# Nanobody variants against a Caudoviricetes coil containing protein

The target is a coil containing protein from an unclassified member of the Caudoviricetes; the sequence shown may be one domain of it.

Target sequence: MNVAEIINKVEMLEDGMKRTSNAITLGLVAGSPQHVIDGLLNDYKRYSAEYYRFMQTKVEIDNGLREVIQITWDGSFYRDVIQNRGTGEYHVSYTNNIKWAKVFTDEKELQTAIEHVKKENYEYKLLKKR

Starting nanobody, numbered sequentially along the chain: QVQLQESGGGLVQPGGSLRLSCAASGSPIKDHAVGWYRQAPGKQREPVAISALGGDPFYAEPVKGRFTISRDNAQNKVYLQMNSLKPEDTAVYYCWLLNLLLSSESWGQGTQVTVSS

Computed backbone of the complex, before any changes:
Amino acid sequence: MNVAEIINKVEMLEDGMKRTSNAITLGLVAGSPQHVIDGLLNDYKRYSAEYYRFMQTKVEIDNGLREVIQITWDGSFYRDVIQNRGTGEYHVSYTNNIKWAKVFTDEKELQTAIEHVKKENYEYKLLKKR
Amino acid sequence: QVQLQESGGGLVQPGGSLRLSCAASGSPIKDHAVGWYRQAPGKQREPVAISALGGDPFYAEPVKGRFTISRDNAQNKVYLQMNSLKPEDTAVYYCWLLNLLLSSESWGQGTQVTVSS
Repeated sequence: MNVAEIINKVEMLEDGMKRTSNAITLGLVAGSPQHVIDGLLNDYKRYSAEYYRFMQTKVEIDNGLREVIQITWDGSFYRDVIQNRGTGEYHVSYTNNIKWAKVFTDEKELQTAIEHVKKENYEYKLLKKR
Repeated sequence: QVQLQESGGGLVQPGGSLRLSCAASGSPIKDHAVGWYRQAPGKQREPVAISALGGDPFYAEPVKGRFTISRDNAQNKVYLQMNSLKPEDTAVYYCWLLNLLLSSESWGQGTQVTVSS
């Protein structure tokens, strides 16, 4: 399960807990049979248990390296390093679309990319990507 | 064990207002469904207002627009603001808490509200 899937799962579980709590309220005021109320309470307990399990993983991801490099002067993002076939020189490829930006999860890879950006005389900043 | 203590009941004229308060001890209310029920003489106890952990509060149809439930999680209290009171609102009002994880209810001892000329 990737980072986006874990974040979405946590949000879906929060919504399930809220919806189940509200359904319990409506069932109580409507005089629903006890077995219906008990079923909703069990659903709430399942959502709650799963929520806390995935929330622990989300905290670990939020603390892990997951960054993109943005060029400060034009707002573009580091995408790739390519080699000019005519000169043999390496150049950074940039994109205006954050969806195509390289997401760094390894510190050595990030530092290497920063050195390439510095060789091109650009100022940069790091942004946390979720 | 959660303990609930109501206050703020009394005698009031039609059209008047009262604010009920419920102090909870033994557990934080932020994690629970909380609310107010009432029981008029000769009638079954009925829900009045309930604050669950999601969505808007529930209000019984006869009190909608006149009563407002609220919480103070920091002081561990639940409130019921009752406006435009009518004689048919005369009842004992009970604070109620449902622990969703333990599937257990707690009730206060009740506070009398009397709406009369």

Every structure described here is a computer prediction, and every verdict on binding is computed from those predicted complexes, not measured.

## L100I

Introducing L100I into the binder is predicted to lower its affinity for the target. The starting design remains the running best.

Leu100 sits in CDR3, where it packs against Ile24 and Tyr44 of the target. In the variant, the model does not place Ile100 confidently enough for its contacts to be read. Leucine and isoleucine are equally greasy and equal in size, so the likely difference is shape: isoleucine branches closer to the backbone and may fill the same space less well.

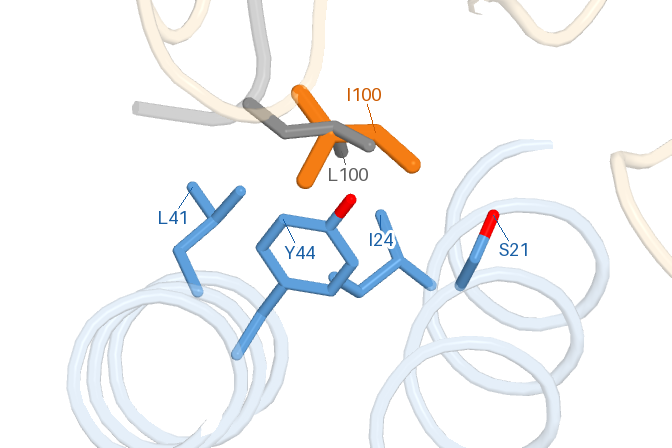
Close-up of L100I, with the old side chain in gray, the new one in orange, and target residues Ser21, Ile24, Leu41 and Tyr44 in blue. In every panel, a dashed line is a polar contact in that particular model; the text follows the consensus of the predictions, so the two can differ.

## L100V/S103N

The L100V/S103N variant is predicted to bind the target worse, so the starting design is kept.

Both mutations are in CDR3. Leu100 has the packing just described, while Ser103 hydrogen-bonds to target Lys45. Neither Val100 nor Asn103 gets a reliable placement, so it is unclear which of the old contacts survive. Valine is smaller than leucine and probably covers less of the greasy surface around Ile24 and Tyr44. Asparagine is still polar, but bulkier than serine. With both changed at once, the loss cannot be assigned to either.

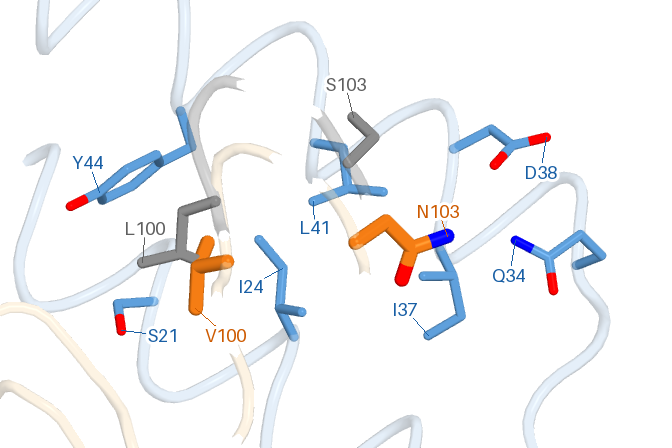
Close-up of L100V and S103N, with target residues Ser21, Ile24, Gln34, Ile37, Asp38, Leu41 and Tyr44.

## L53G

The L53G variant shows reduced predicted binding to the target, and the running best is unchanged.

Leu53 is in CDR2, and its backbone hydrogen-bonds to target Ser21. Glycine also has a backbone, so the mutation does not rule that bond out, but the model gives no dependable position for Gly53. A plausible reason for the drop is that glycine removes the whole side chain and makes the loop more flexible, so the backbone is held less firmly where Ser21 can meet it.

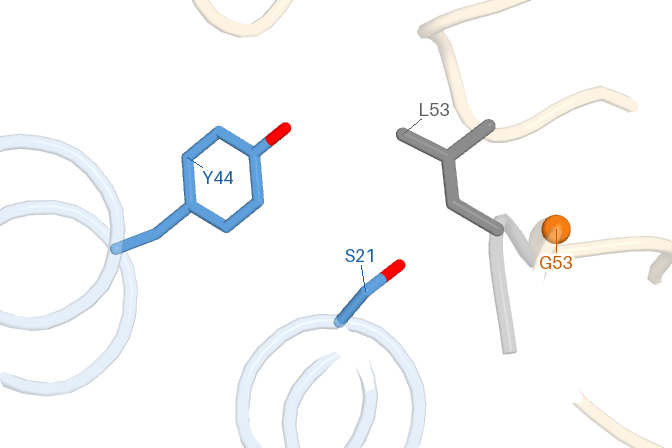
Close-up of L53G, the variant laid onto the earlier design's pose, with target residues Ser21 and Tyr44.

## A33L

Computationally, the binder carrying A33L binds favorably compared with the running best. A33L is carried forward.

Ala33, in CDR1, makes no steady contact with the target. Leu33 is long enough to reach it and packs on Ile24, the residue that Leu100 already touches from CDR3. Greasy against greasy suits this spot, and the added contact probably explains the gain. It comes with a cost, since the backbone hydrogen bond from binder Leu53 to target Ser21 is no longer seen. In the prediction, the new packing more than makes up for it.

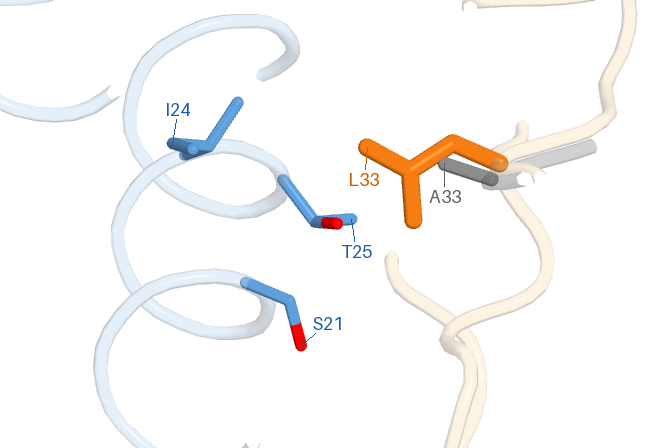
Close-up of A33L, with target residues Ser21, Ile24 and Thr25.

## L100Y/S103Y

Introducing L100Y/S103Y into the binder is predicted to lower its affinity for the target by a large margin. The A33L design stays the running best.

Before the change, Leu100 packs on target Ile24 and Tyr44, and Ser103 hydrogen-bonds to Lys45. Afterwards neither tyrosine is placed with any confidence. Two large aromatic side chains replace a medium-sized one and a small one in the same loop, and the likeliest problem is bulk. The pair does not show which tyrosine does more harm.

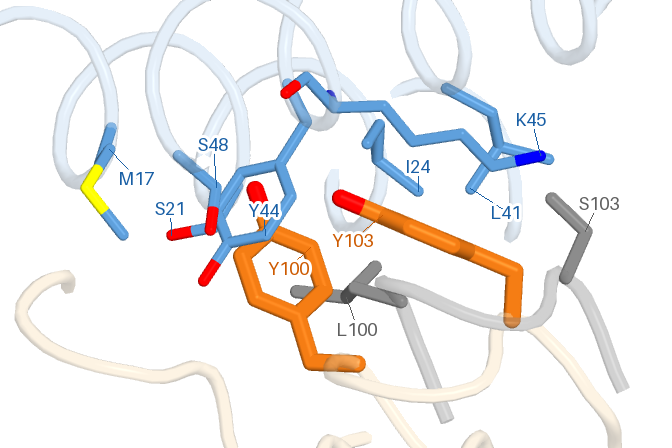
Close-up of S103Y and L100Y, the variant laid onto the earlier design's pose, with target residues Met17, Ser21, Ile24, Leu41, Tyr44, Lys45 and Ser48.

## I50W/L100F

The I50W/L100F variant is predicted to bind the target far worse, and it is set aside.

Ile50, in CDR2, packs on Thr25, Leu28 and Val29 of the target, while Leu100 holds its place on Ile24 and Tyr44. Both replacements are greasy, so lost hydrophobic character is not an obvious explanation. Both are also larger and aromatic, and probably too big for spaces that the smaller side chains already fill. The new contacts cannot be read, and the two effects cannot be separated.

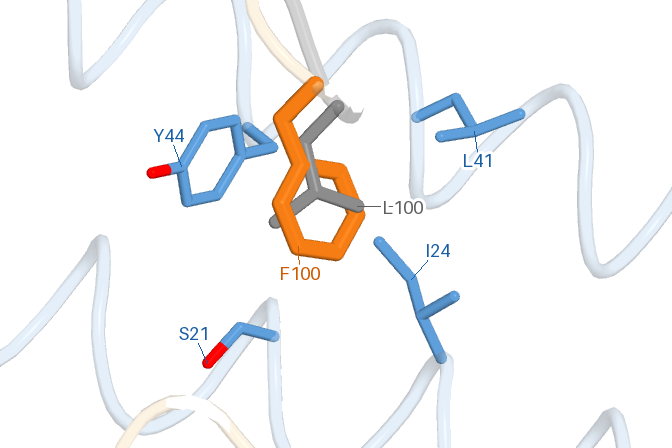
Close-up of L100F, the variant laid onto the earlier design's pose, with target residues Ser21, Ile24, Leu41 and Tyr44.

## L100Y/L101Q

The L100Y/L101Q variant shows much reduced predicted binding to the target. The running best does not change.

Leu100 and its neighbor Leu101 both pack on target Tyr44, with Leu100 also touching Ile24. The variant puts a bulky aromatic at the first position and a polar amide at the second, and the model settles on no trustworthy position for either. Glutamine is a poor substitute for leucine against an aromatic ring, which may contribute, but Tyr100 arrives with it and the blame stays shared.

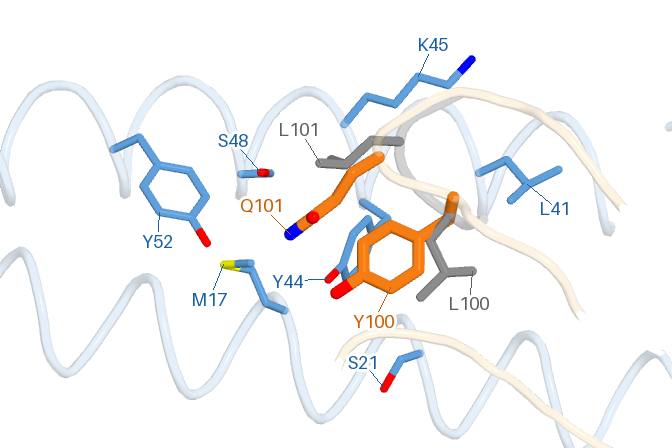
Close-up of L100Y and L101Q, the variant laid onto the earlier design's pose, with target residues Met17, Ser21, Leu41, Tyr44, Lys45, Ser48 and Tyr52.

## L33R

Computationally, the binder carrying L33R binds unfavorably compared with the running best, and the gap is large. Leu33 is kept.

This mutation stands alone, so the result belongs to it. Leu33 packs on target Ile24; Arg33 has no dependable placement. Arginine is long enough to reach the target, but it brings a positive charge to a spot where the useful contact is greasy. Ile24 can offer that charge nothing in return, which is the probable reason for the loss.

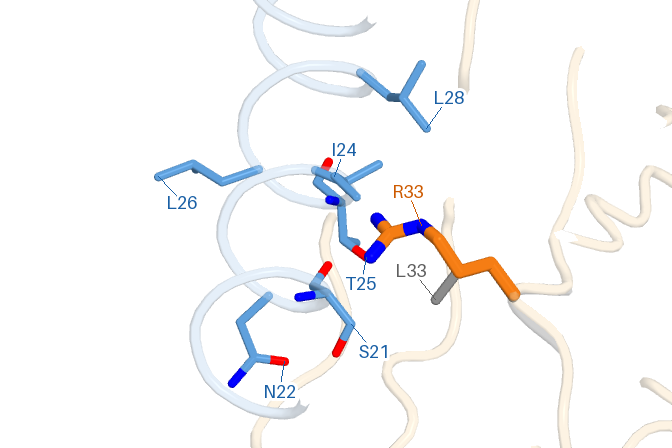
Close-up of L33R, the variant laid onto the earlier design's pose, with target residues Ser21, Asn22, Ile24, Thr25, Leu26 and Leu28.

## L53I/F58N

Introducing L53I/F58N into the binder is predicted to raise its affinity for the target. Both mutations are carried forward on top of A33L.

Both positions are in CDR2. Phe58 packs on target Thr25, Leu26 and Val29. Asn58 keeps all three contacts and adds a hydrogen bond to Asn22. At position 53, Leu53 packs on Ser21, whereas Ile53 makes only light contact with Ser21 and Tyr44. The new hydrogen bond makes Asn58 the more visible improvement, since a polar side chain can pair with polar Asn22 as phenylalanine cannot. Still, the mutations come together, and the gain belongs to the pair.

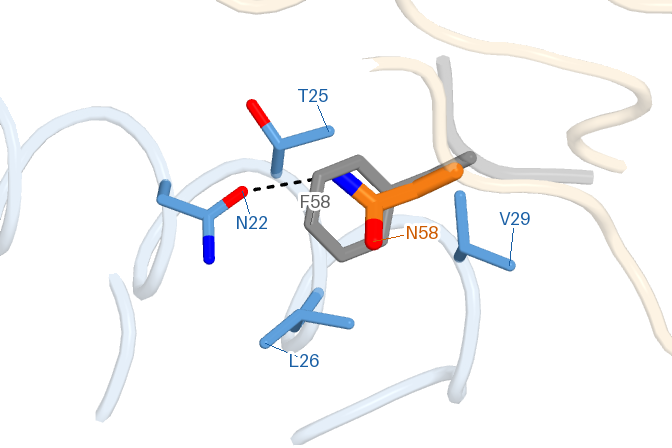
Close-up of F58N, with target residues Asn22, Thr25, Leu26 and Val29.

## L100W

The L100W variant is predicted to bind the target far worse, so Leu100 stays.

Here the model does show where the new side chain goes. Leu100 packs on target Ile24 and Tyr44; Trp100 keeps Tyr44, gives up Ile24, and packs on Lys45 and Ser48 instead. Around it, binder Leu98 gains packing on Leu41, while Leu101 loses its packing on Tyr44. Tryptophan is much larger than leucine, and probably claims space that its neighbor was using. The number of contacts barely suffers, so a simple count would miss the problem.

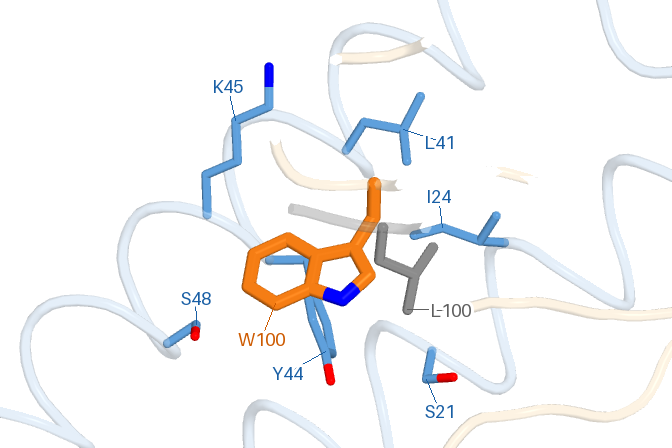
Close-up of L100W, with target residues Ser21, Ile24, Leu41, Tyr44, Lys45 and Ser48.

## I53T/L100Y

The I53T/L100Y variant shows much reduced predicted binding to the target. The running best stands.

On paper Tyr100 looks attractive: it still packs on target Ile24 and Tyr44, and adds both packing and a hydrogen bond to Ser21. Thr53 touches Ser21 only lightly and loses the light contact that Ile53 has with Tyr44. However, the whole binder shifts on the target, and Leu101 no longer packs on Tyr44. The likely reading is that the bulkier Tyr100 gains its contacts at the expense of the rest of the interface, though Thr53 may share in the loss.

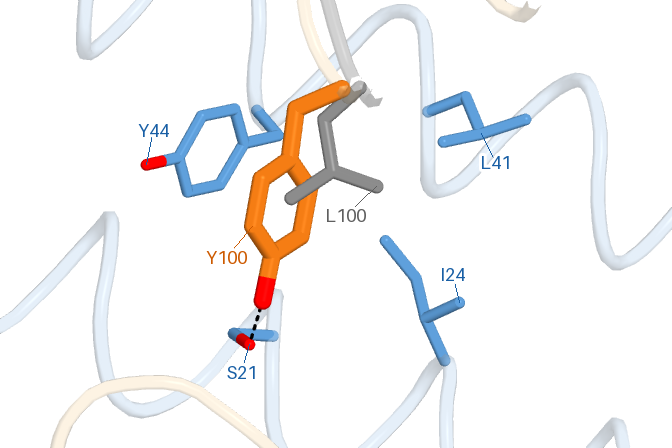
Close-up of L100Y, the old binder laid onto the new pose, with target residues Ser21, Ile24, Leu41 and Tyr44.

## L33H/S103Q

Computationally, the binder carrying L33H/S103Q binds unfavorably compared with the running best, again by a wide margin. Neither mutation is kept.

Leu33 packs on target Ile24, and Ser103 hydrogen-bonds to Lys45. His33 and Gln103 both lack a reliable placement. Histidine is more polar than leucine, so it probably suits Ile24 less well. Glutamine can form hydrogen bonds, but is considerably larger than serine. The result does not say how the loss divides between them.

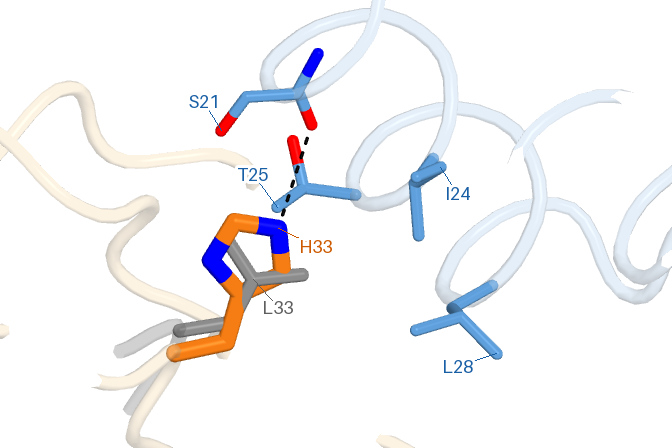
Close-up of L33H, with target residues Ser21, Ile24, Thr25 and Leu28.

## D56P

Introducing D56P into the binder is predicted to keep its affinity for the target about the same. With no clear gain, Asp56 stays in the running best.

Asp56 is in CDR2 and only grazes target Asn22. Pro56 does the same. Losing a negative charge and gaining a rigid ring makes little difference here, presumably because the side chain contributes so little in the first place.

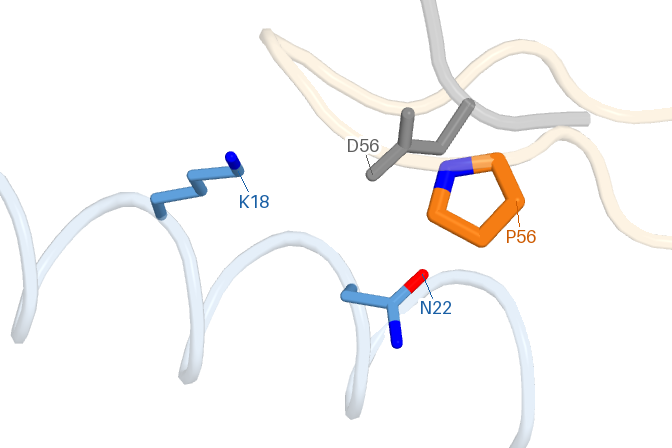
Close-up of D56P, with target residues Lys18 and Asn22.

## S51Y/L100I

The S51Y/L100I variant is predicted to bind the target better, and both mutations are carried forward.

Ser51, in CDR2, has no steady contact with the target; Tyr51 touches Thr25 lightly. In CDR3, Ile100 leaves Ile24 but keeps Tyr44 and adds Leu41 and Lys45. Elsewhere, binder Pro47 gains packing on Leu28, and Ala52 on Ser21. L100I alone is predicted to weaken the starting design, so its value seems to depend on its surroundings. Those now include Tyr51 as well as Leu33, Ile53 and Asn58, and nothing here isolates which of them matters.

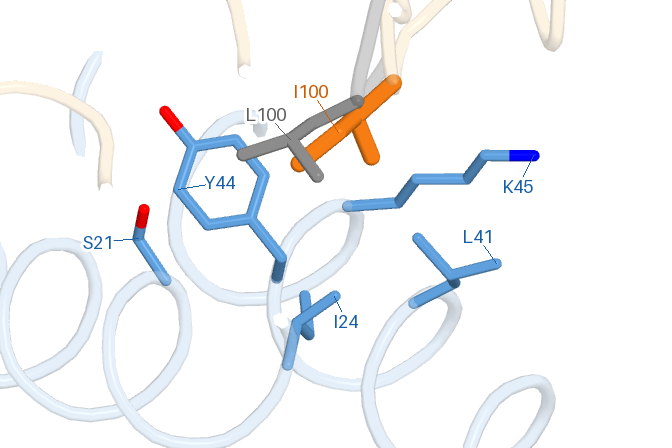
Close-up of L100I, with target residues Ser21, Ile24, Leu41, Tyr44 and Lys45.

## L101Y

The L101Y variant shows reduced predicted binding to the target, and Leu101 is retained.

Leu101 packs on target Tyr44 and Lys45. Tyr101 loses Tyr44 and keeps only a light touch on Lys45, while Leu33, over in CDR1, loses its packing on Ile24. As a single mutation, this is clear evidence about the position. Tyrosine is bulkier and more polar than leucine, and probably cannot settle into the same space without disturbing the fit elsewhere.

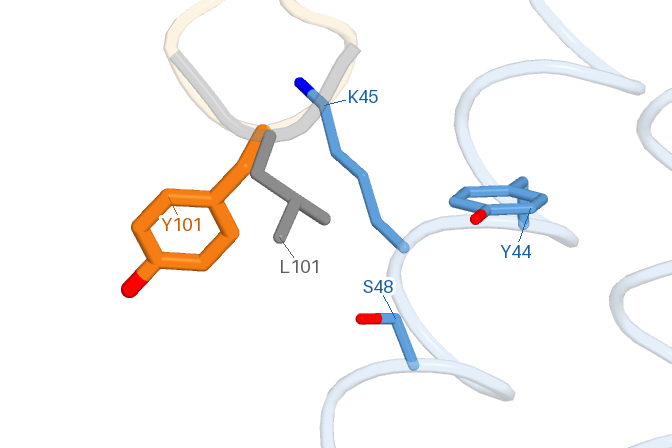
Close-up of L101Y, with target residues Tyr44, Lys45 and Ser48.

## N58D/L98I

Computationally, the binder carrying N58D/L98I binds unfavorably compared with the running best, and by a large margin. Asn58 and Leu98 remain.

Asn58 hydrogen-bonds to target Asn22 and Thr25 and packs on Thr25 and Leu26. Leu98, in CDR3, only brushes Leu41. Neither replacement is confidently placed. Aspartate is nearly the same size as asparagine, so its negative charge is the probable difficulty at position 58. L98I changes a lighter contact, but its share of the loss is untested.

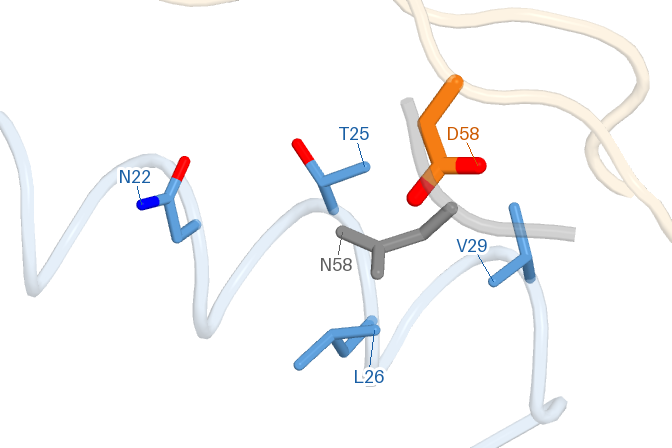
Close-up of N58D, with target residues Asn22, Thr25, Leu26 and Val29.

## The final design

The best design overall carries A33L, S51Y, L53I, F58N and L100I. It is predicted to bind far better than the starting nanobody, though its modelled interface earns only moderate confidence.

Final nanobody: QVQLQESGGGLVQPGGSLRLSCAASGSPIKDHLVGWYRQAPGKQREPVAIYAIGGDPNYAEPVKGRFTISRDNAQNKVYLQMNSLKPEDTAVYYCWLLNILLSSESWGQGTQVTVSS

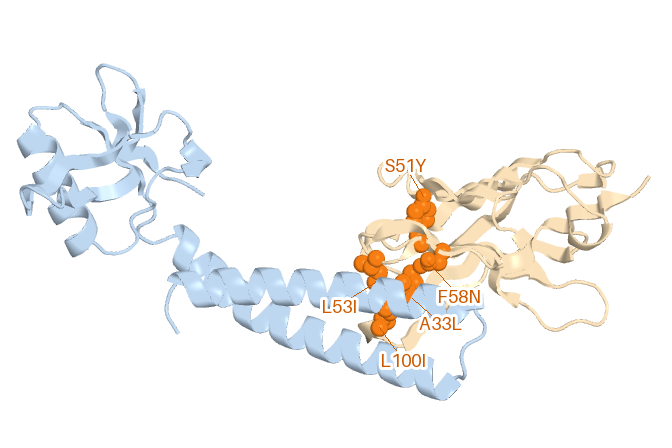
The whole final complex, with the target in pale blue, the binder in pale orange, and the side chains that differ from the start as orange spheres.

## What this target wants from a binder

The predictions favor a greasy, closely fitted center with a few polar contacts at its edges. The target offers a helical surface on which Ile24, Leu28, Val29, Leu41 and Tyr44 take packing, while Ser21, Asn22, Thr25 and Lys45 take hydrogen bonds.

At the center, position 33 favors leucine, which packs on Ile24 and Thr25 in the final design. Arginine there is predicted to be very damaging, and histidine fares badly in company with another change. Position 101 also favors leucine, against Tyr44 and Lys45; tyrosine alone weakens it. Position 100 needs a medium-sized greasy side chain: leucine in the earlier designs, isoleucine in the final one. Tryptophan alone costs a great deal, and tyrosine and phenylalanine do badly in every combination tried. Ile50 is best left alone, although its one replacement, tryptophan, came with a second mutation.

At the edges, Asn58 bonds to Asn22 and Thr25, and a negative charge there looks risky. Ser103 bonds to Lys45, and every larger replacement appears in a losing pair, so small and polar is the safer choice. At position 53, glycine is unfavorable, while isoleucine belongs to a winning pair and has a backbone bond to Ser21 in the final design. Position 56 seems tolerant. Pro47, Ala52 and Trp96 also make contacts but were never varied, so keeping them is caution, not a tested lesson.

Above all, the predictions warn against adding bulk to CDR3 for the sake of extra contacts: a large side chain can gain its own and still cost the interface more elsewhere.